# Tracing replacements in a minibinder for a flavin reductase family protein

The target is a flavin reductase family protein from Paenarthrobacter.

Target sequence: MTILIDRPAVLNASSLRRAMGRIPTSVAVVTGHGPEGPVGMTVGSLSTVSLDPPLVTFFAMKESRSFAALRNLDRICINVLDEDHADVCFAFASSSGPKFAVGDWDMDGAGAPVLNTASISMECTVDSVYEAGDHYGLMARLTDLQTADTRPMVFYRGLISRLHPSTGRHAKTNRFDWWAH

Starting binder: MSYEWYYVQLYDENGDEVDDILPFRVNEDGLVDYYLPFGSYHDLHTDDKISLDELYDKAKKAFPDYKVVFKKE

All structures and binding outcomes here are computed estimates, and none has been tested experimentally.

## D19N + Y34F + L44M + D48K

In the starting binder, our reference, Asp19 and Asp48 form salt bridges with target Arg157 and Arg65. Binder Tyr34 rests against target Phe90, Ala93 and Ser94, and Leu44 against Val27, Thr42 and Phe155.

Here's the takeaway: predicted binding deteriorates, so the reference stays. Phe34 and Met44 keep the old packing partners, but both salt bridges disappear. Losing acids opposite arginines is the likeliest cause, although the replacements are not tested separately.

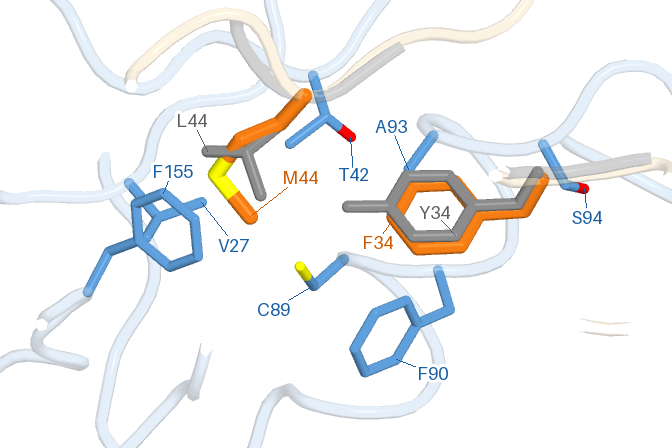
L44M and Y34F near target Val27, Thr42, Phe90 and Phe155, with old side chains gray, new ones orange and target residues blue. Throughout, dashed lines are the polar contacts of just the one model drawn; only those that persist from model to model count as bonds in the text.

## Y34R + F38R + L44R + D47E

Binder Tyr34 and Leu44 cover the patches around target Phe90 and Phe155. Phe38 grazes target Arg17, and Asp47 hydrogen-bonds to Arg65 and Ser66.

In summary, predicted binding moves sharply downward, and the design is dropped. No reliable bound arrangement emerges, so new contacts cannot be read. Placing charged arginines against largely nonpolar surfaces is a plausible cost.

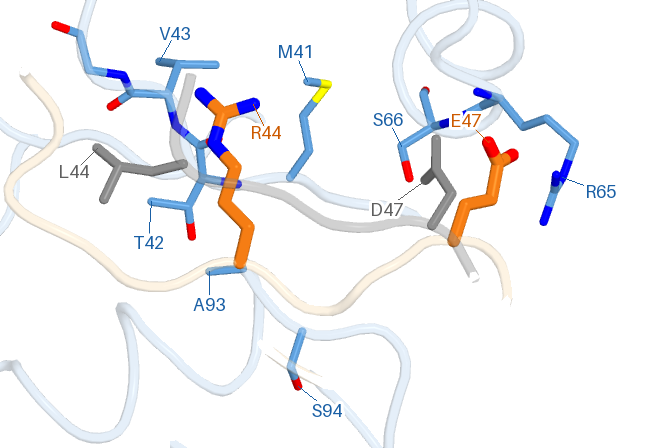
D47E and L44R laid onto the earlier pose, near target Thr42, Arg65 and Ser66.

## A62G + D65N

Ala62, in the binder's helix, only brushes target Ala13, while loop residue Asp65 has no lasting target contact.

This pair probably leaves the modelled binder holding about as tightly, and the reference stays. Gly62 skims target Ser14 and Arg17, and Asn65 finds no steady partner, suggesting that both positions are peripheral.

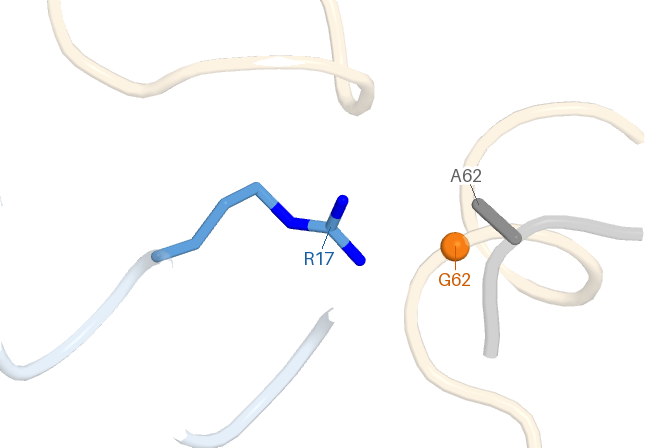
A62G beside target Arg17.

## P37Y + S40R + D48E + F63H

Binder Pro37 and Ser40 hydrogen-bond through their backbones to target Arg17, and Pro37 also touches Met61. Asp48 pairs with target Arg65, and Phe63 covers Ala13, Ser14 and Arg17.

Predicted binding is far worse than that of the reference, which stays. The model finds no dependable pose, leaving no contacts to explain the loss. A bulky, positive Arg40 beside target Arg17 may disturb the binder's long contact loop.

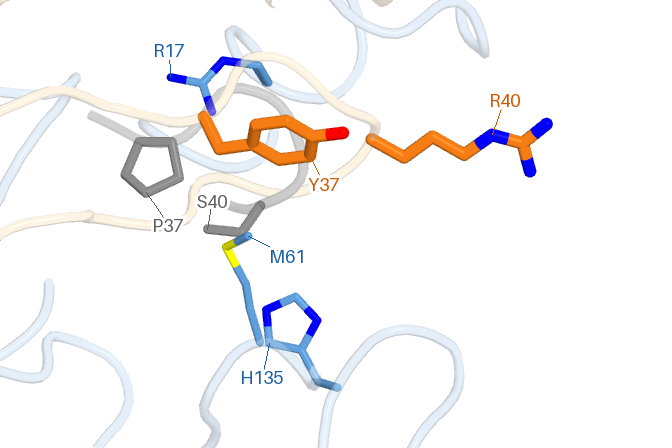
S40R and P37Y laid onto the earlier pose, near target Arg17, Met61 and His135.

## D47L + F63W

Binder Asp47 hydrogen-bonds to the backbone of target Arg65 and Ser66 and to the Ser66 side chain. Phe63 lies against the target helix bearing Ser14 and Arg17.

The takeaway is that expected binding deteriorates, and neither replacement is kept. Leu47 touches target Met61, Glu63 and Ser64 but retains only its backbone hydrogen bond to Arg65, while Trp63 contacts just Ser14. Packing probably cannot replace the carboxylate's polar network.

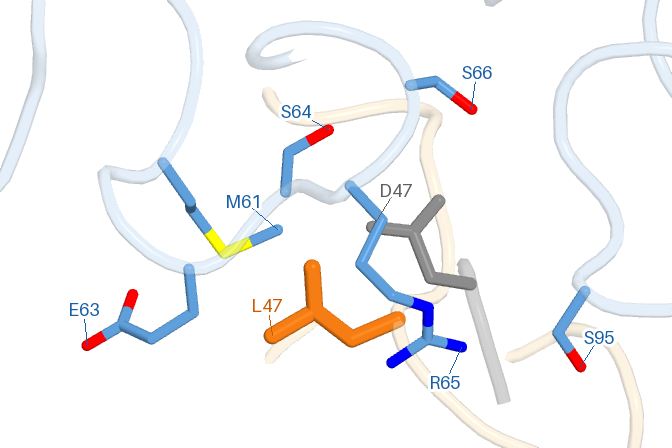
D47L among target Met61, Glu63, Ser64, Arg65 and Ser66.

## L36F + F63N

Binder Leu36 sits against target Phe155 and Gly158, and Phe63 against Ala13, Ser14 and Arg17.

Predicted binding shows no clear movement, so the reference stands. Phe36 additionally reaches target Arg17, and Asn63 hydrogen-bonds to Ser14 and Arg17. Binder Pro37 and Ser40 lose their bonds to that arginine, so gains and losses may cancel.

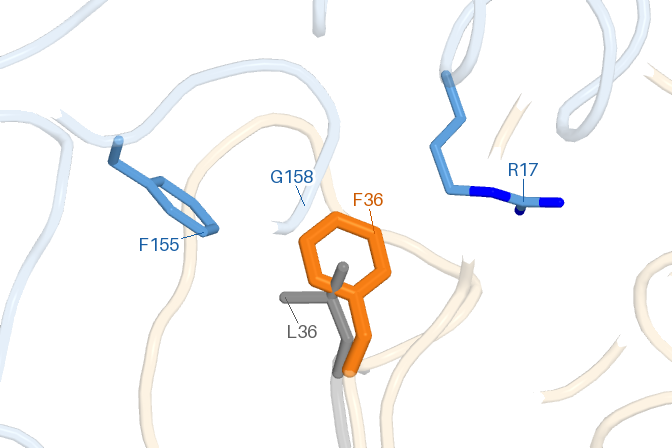
L36F with target Arg17, Phe155 and Gly158.

## D20I + L44V

Binder Asp20 forms a salt bridge with target Arg17 and leans on Arg18, while Leu44 touches Val27, Thr42 and Phe155.

These replacements probably leave the modelled binder holding less tightly, and are discarded. Ile20 keeps the packing but loses the salt bridge, and the shorter Val44 no longer reaches target Val27. Either loss could be responsible.

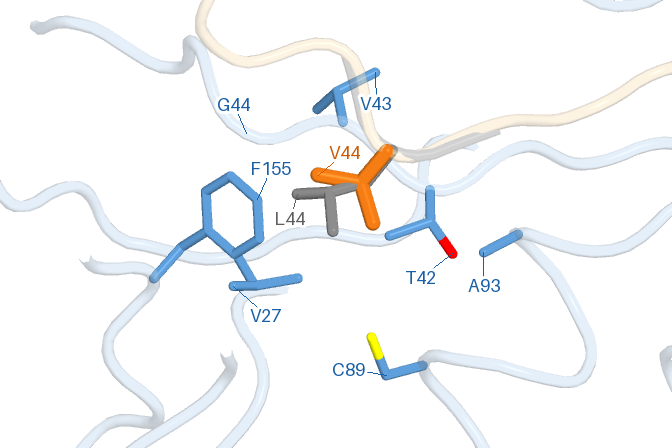
L44V facing target Val27, Thr42 and Phe155.

## D20Q + Y66E

Binder Asp20 pairs with target Arg17, and loop residue Tyr66 rests on target Ser14.

Computed binding is on par with that of the reference, which is retained. Gln20 touches target Arg17 and hydrogen-bonds to Arg18, while Glu66 forms a salt bridge with Arg18. The new acid may compensate for the one removed.

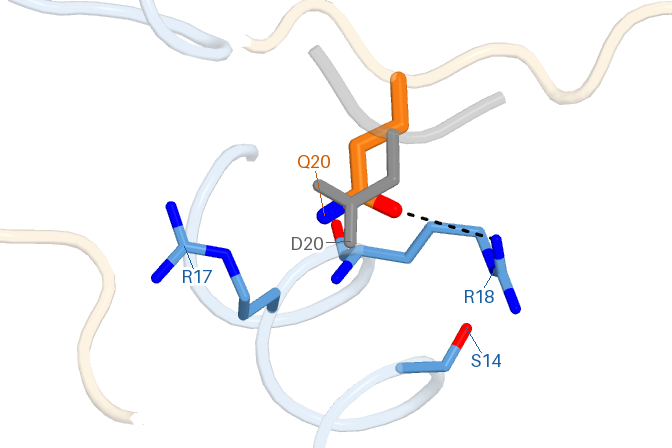
D20Q near target Ser14, Arg17 and Arg18.

## L44R + H45F

These neighbors in the binder's long loop meet a target strand, Leu44 at Thr42 and His45 at Met41. Leu44 also touches target Val27 and Phe155.

Here the takeaway is a large deterioration in predicted binding, with no trustworthy pose, and the reference stays. Both designs containing L44R behave this way, suggesting that this site resists a buried charge, though neither isolates that replacement.

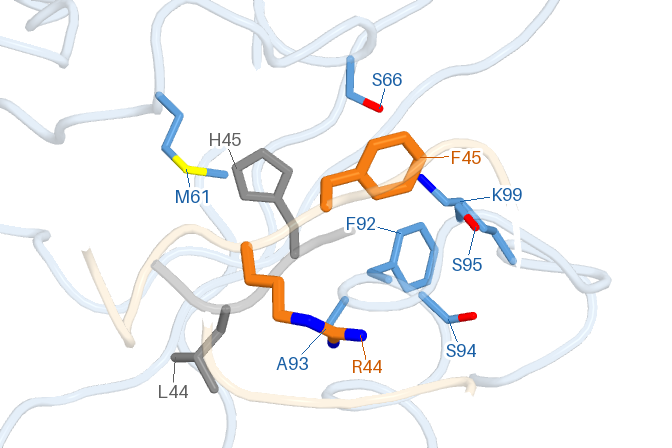
H45F and L44R near target Met61, Ser66, Phe92 and Ala93.

## L22F + H42F

Binder Leu22 grazes target Arg17. His42 hydrogen-bonds to the backbone of target Ile23 and Gly44 and nestles against Thr25 and Phe155.

In summary, predicted binding stays about level, and the pair is not adopted. Phe22 makes no persistent contact with the target. Phe42 keeps the backbone bond to target Gly44 and now packs against Ser45 and His135, perhaps offsetting the lost Ile23 bond.

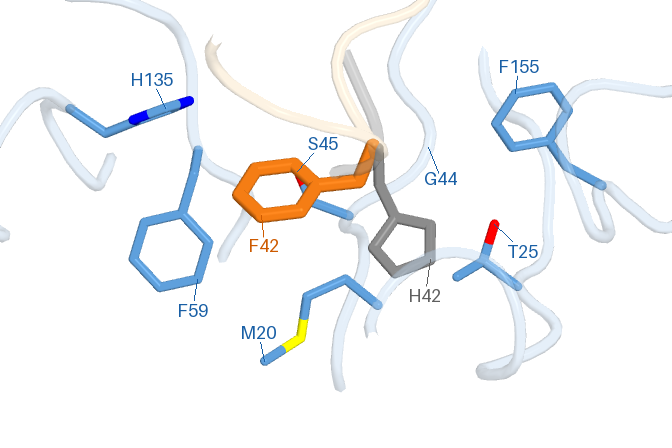
H42F among target Thr25, Gly44, Ser45, His135 and Phe155.

## D19N + D20K

The binder's adjacent loop acids, Asp19 and Asp20, pair with target Arg157 and Arg17.

The modelled binder probably holds less tightly, so the reference remains. Asn19 loses steady contact, and Lys20 merely brushes target Arg157. Turning a negative patch positive likely suits this arginine-rich surface poorly.

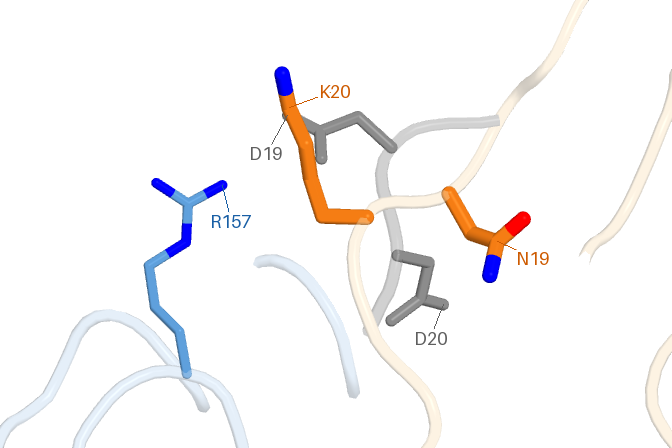
D20K and D19N near target Arg157, with the old binder laid onto the new pose.

## P37F + Y41L

In the binder's long loop, Pro37 bonds through its backbone to target Arg17 and touches Met61. Tyr41 lies along target Leu16, Arg17 and Met20.

Predicted binding is on par with that of the reference, which stays. Phe37 keeps only the backbone bond, and Leu41 has no lasting partner. Binder Asp20 trades target Arg17 for salt bridges with Arg18 and Arg22, which may offset the lost packing.

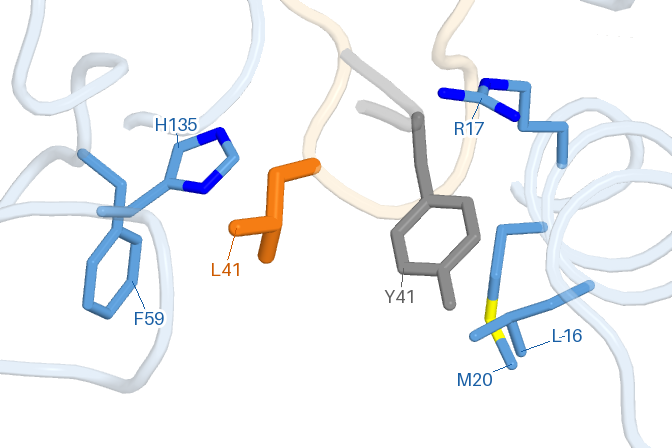
Y41L near target Leu16, Arg17 and Met20.

## L22F + T46N

Binder Leu22 lightly touches target Arg17, while Thr46 makes backbone-to-backbone hydrogen bonds with target Ala93 and Ser95.

Here's the takeaway: predicted binding improves, and this design becomes the reference. Asn46 keeps both bonds and adds one from its side chain to the target Ala93 backbone. Phe22 has no steady partner, but binder Asp20 switches from target Arg17 to Arg18 and Arg157, and binder Pro23 meets target Gly158. Those shifts also accompany the neutral L22F + H42F, which points toward Asn46 without proving it responsible.

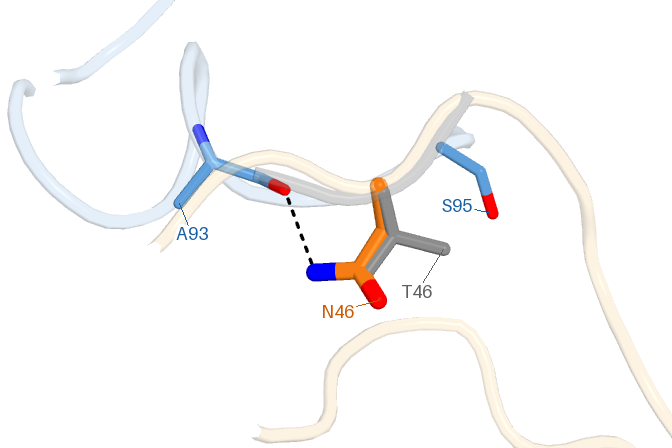
T46N beside target Ala93 and Ser95.

## L44M + H45N

In the new reference, binder Leu44 touches target Thr42 and Phe155. His45 rests against target Met41 and hydrogen-bonds to Ser66 and the Phe92 backbone.

In summary, predicted binding moves upward, and both replacements join the reference. Met44 also reaches target Val27, while Asn45 keeps only the Met41 contact. The longer, flexible methionine may fill this largely nonpolar site better, although its effect is not isolated.

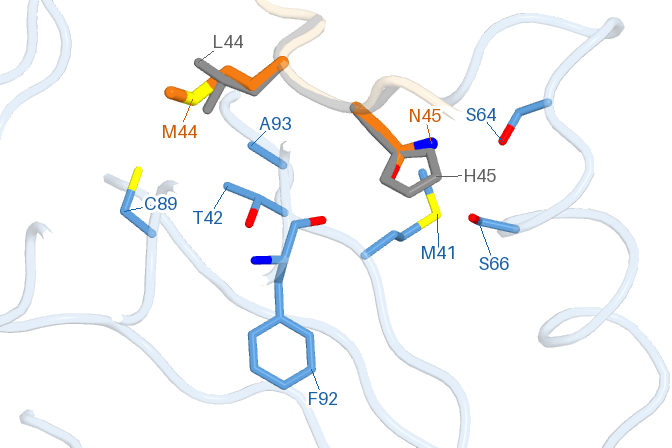
H45N and L44M near target Met41, Thr42, Ser66 and Phe92.

## D20Y + H42F + M44F + K49V

Binder Asp20 pairs with target Arg18 and Arg157, and His42 bonds to the backbone of target Ile23 and Gly44. Met44 touches target Val27, Thr42 and Phe155, while the Lys49 backbone bonds to target Ser95.

These replacements probably leave the modelled binder holding far less tightly, and none is kept. Tyr20 gains packing but loses both salt bridges, Phe42 loses the Ile23 bond, and Val49 leans on Ser95. Phe44 touches more of the target, including Cys89, Ala93 and Ile160, yet binder Asn46 loses its side-chain bond. Lost polar bonds and possible crowding may outweigh the extra contact.

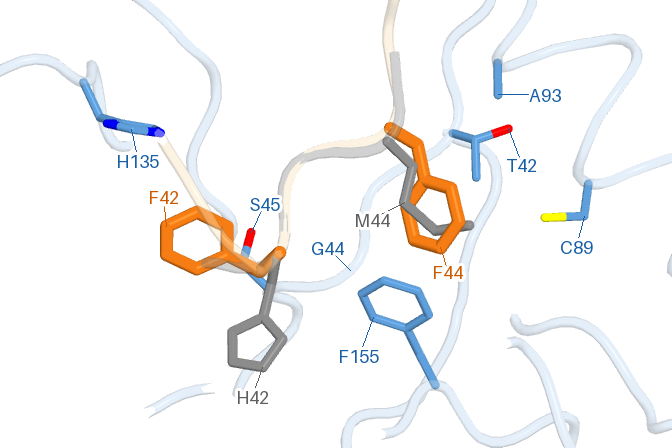
M44F and H42F among target Thr42, Gly44, Cys89, His135 and Phe155.

## Y34M + Y66F

Tyr34, on a binder strand, covers target Phe90, Ala93 and Ser94. Tyr66 hydrogen-bonds to target Arg18.

Computed binding is worse than that of the reference, which stands. Met34 keeps the same partners, but Phe66, lacking a hydroxyl, only skims target Ser14 and Arg18. Binder Asp19 also loses its salt bridge to target Arg157. These polar losses, or the missing ring at 34, could account for the decline.

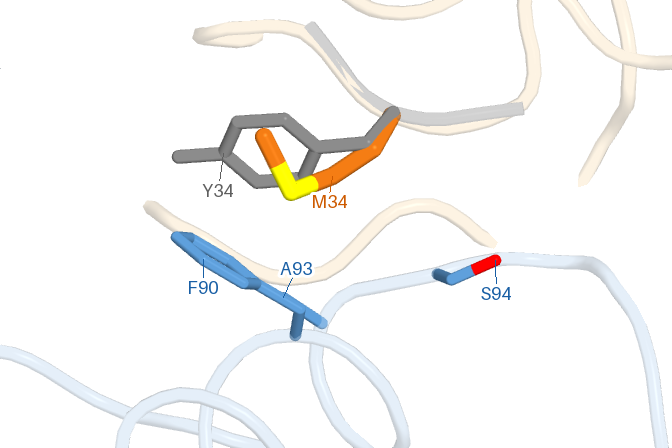
Y34M against target Phe90, Ala93 and Ser94.

## K49D + A62Y

Binder Lys49 bonds through its backbone to target Ser95, and Ala62 grazes target Ser14.

The takeaway is that expected binding holds steady, so the reference is unchanged. Asp49 adds a side-chain bond to Ser95, while Tyr62 only brushes target Ala13 and Ser14. The new bond may gain little over bonding to water.

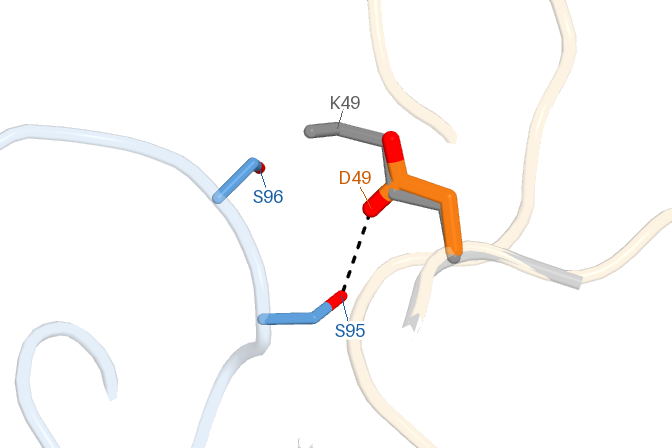
K49D beside target Ser95 and Ser96.

## Y34F + G39N + K49A + F63Y

Binder Tyr34 covers the target Phe90 patch, and Gly39 skims target Arg17, Asp134 and His135. The Lys49 backbone bonds to target Ser95, and Phe63 lies against target Ser14, Arg17 and Arg18.

In summary, predicted binding moves upward, and this design becomes the reference. Phe34 and Ala49 preserve the old contacts. Asn39 gains a hydrogen bond to target Glu63, and Tyr63 adds one to Arg17 while keeping the ring's packing. These additions plausibly outweigh backbone bonds lost at binder His42 and Asp48, but no single replacement can be credited.

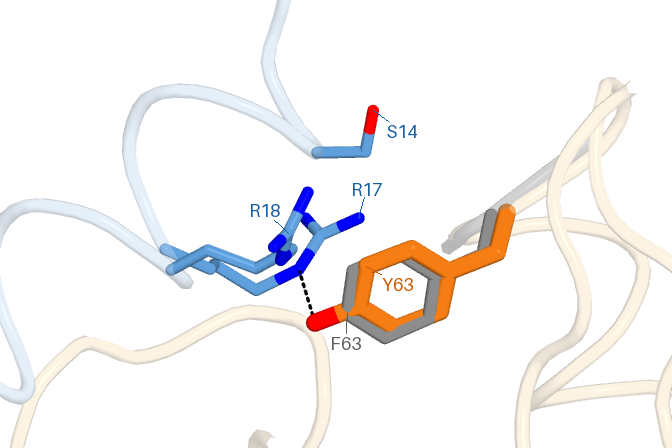
F63Y with target Ser14, Arg17 and Arg18.

## The resulting binder

The best design carries L22F + Y34F + G39N + L44M + H45N + T46N + K49A + F63Y. Its predicted binding is far better than the starting binder's, and its interface is modelled with confidence.

Final sequence: MSYEWYYVQLYDENGDEVDDIFPFRVNEDGLVDFYLPFNSYHDMNNDDAISLDELYDKAKKAYPDYKVVFKKE

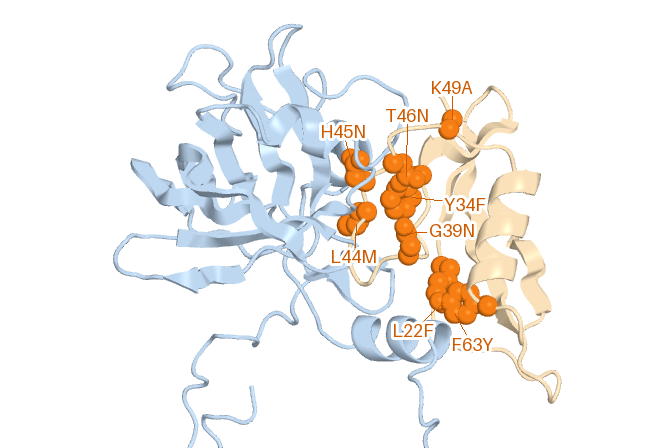
The whole final complex, with the target pale blue, the binder pale orange and side chains that differ from the start as orange spheres.

## What this target wants from a binder

The predictions favor a long binder loop with a medium-sized nonpolar side chain at 44, such as methionine, against target Thr42 and Phe155. Around it they favor compact polar residues: Asn39 toward target Glu63, Asn45 near Met41 and Ser66, and Asn46 along the backbone of Ala93 and Ser95.

They also favor acids opposite the target's arginines, with binder Asp19 and Asp20 facing Arg157 and Arg18, and Asp47 and Asp48 facing Arg65. An aromatic ring at binder position 34 suits target Phe90, while tyrosines at 63 and 66 offer hydroxyls to target Arg17 and Arg18. Binder positions 49 and 62 appear more forgiving.

Because the replacements come in groups, each preference is an inference. With that caution, the predictions disfavor arginine, valine or phenylalanine at 44, added arginines in the contact loop, and removing acids without supplying new polar contacts.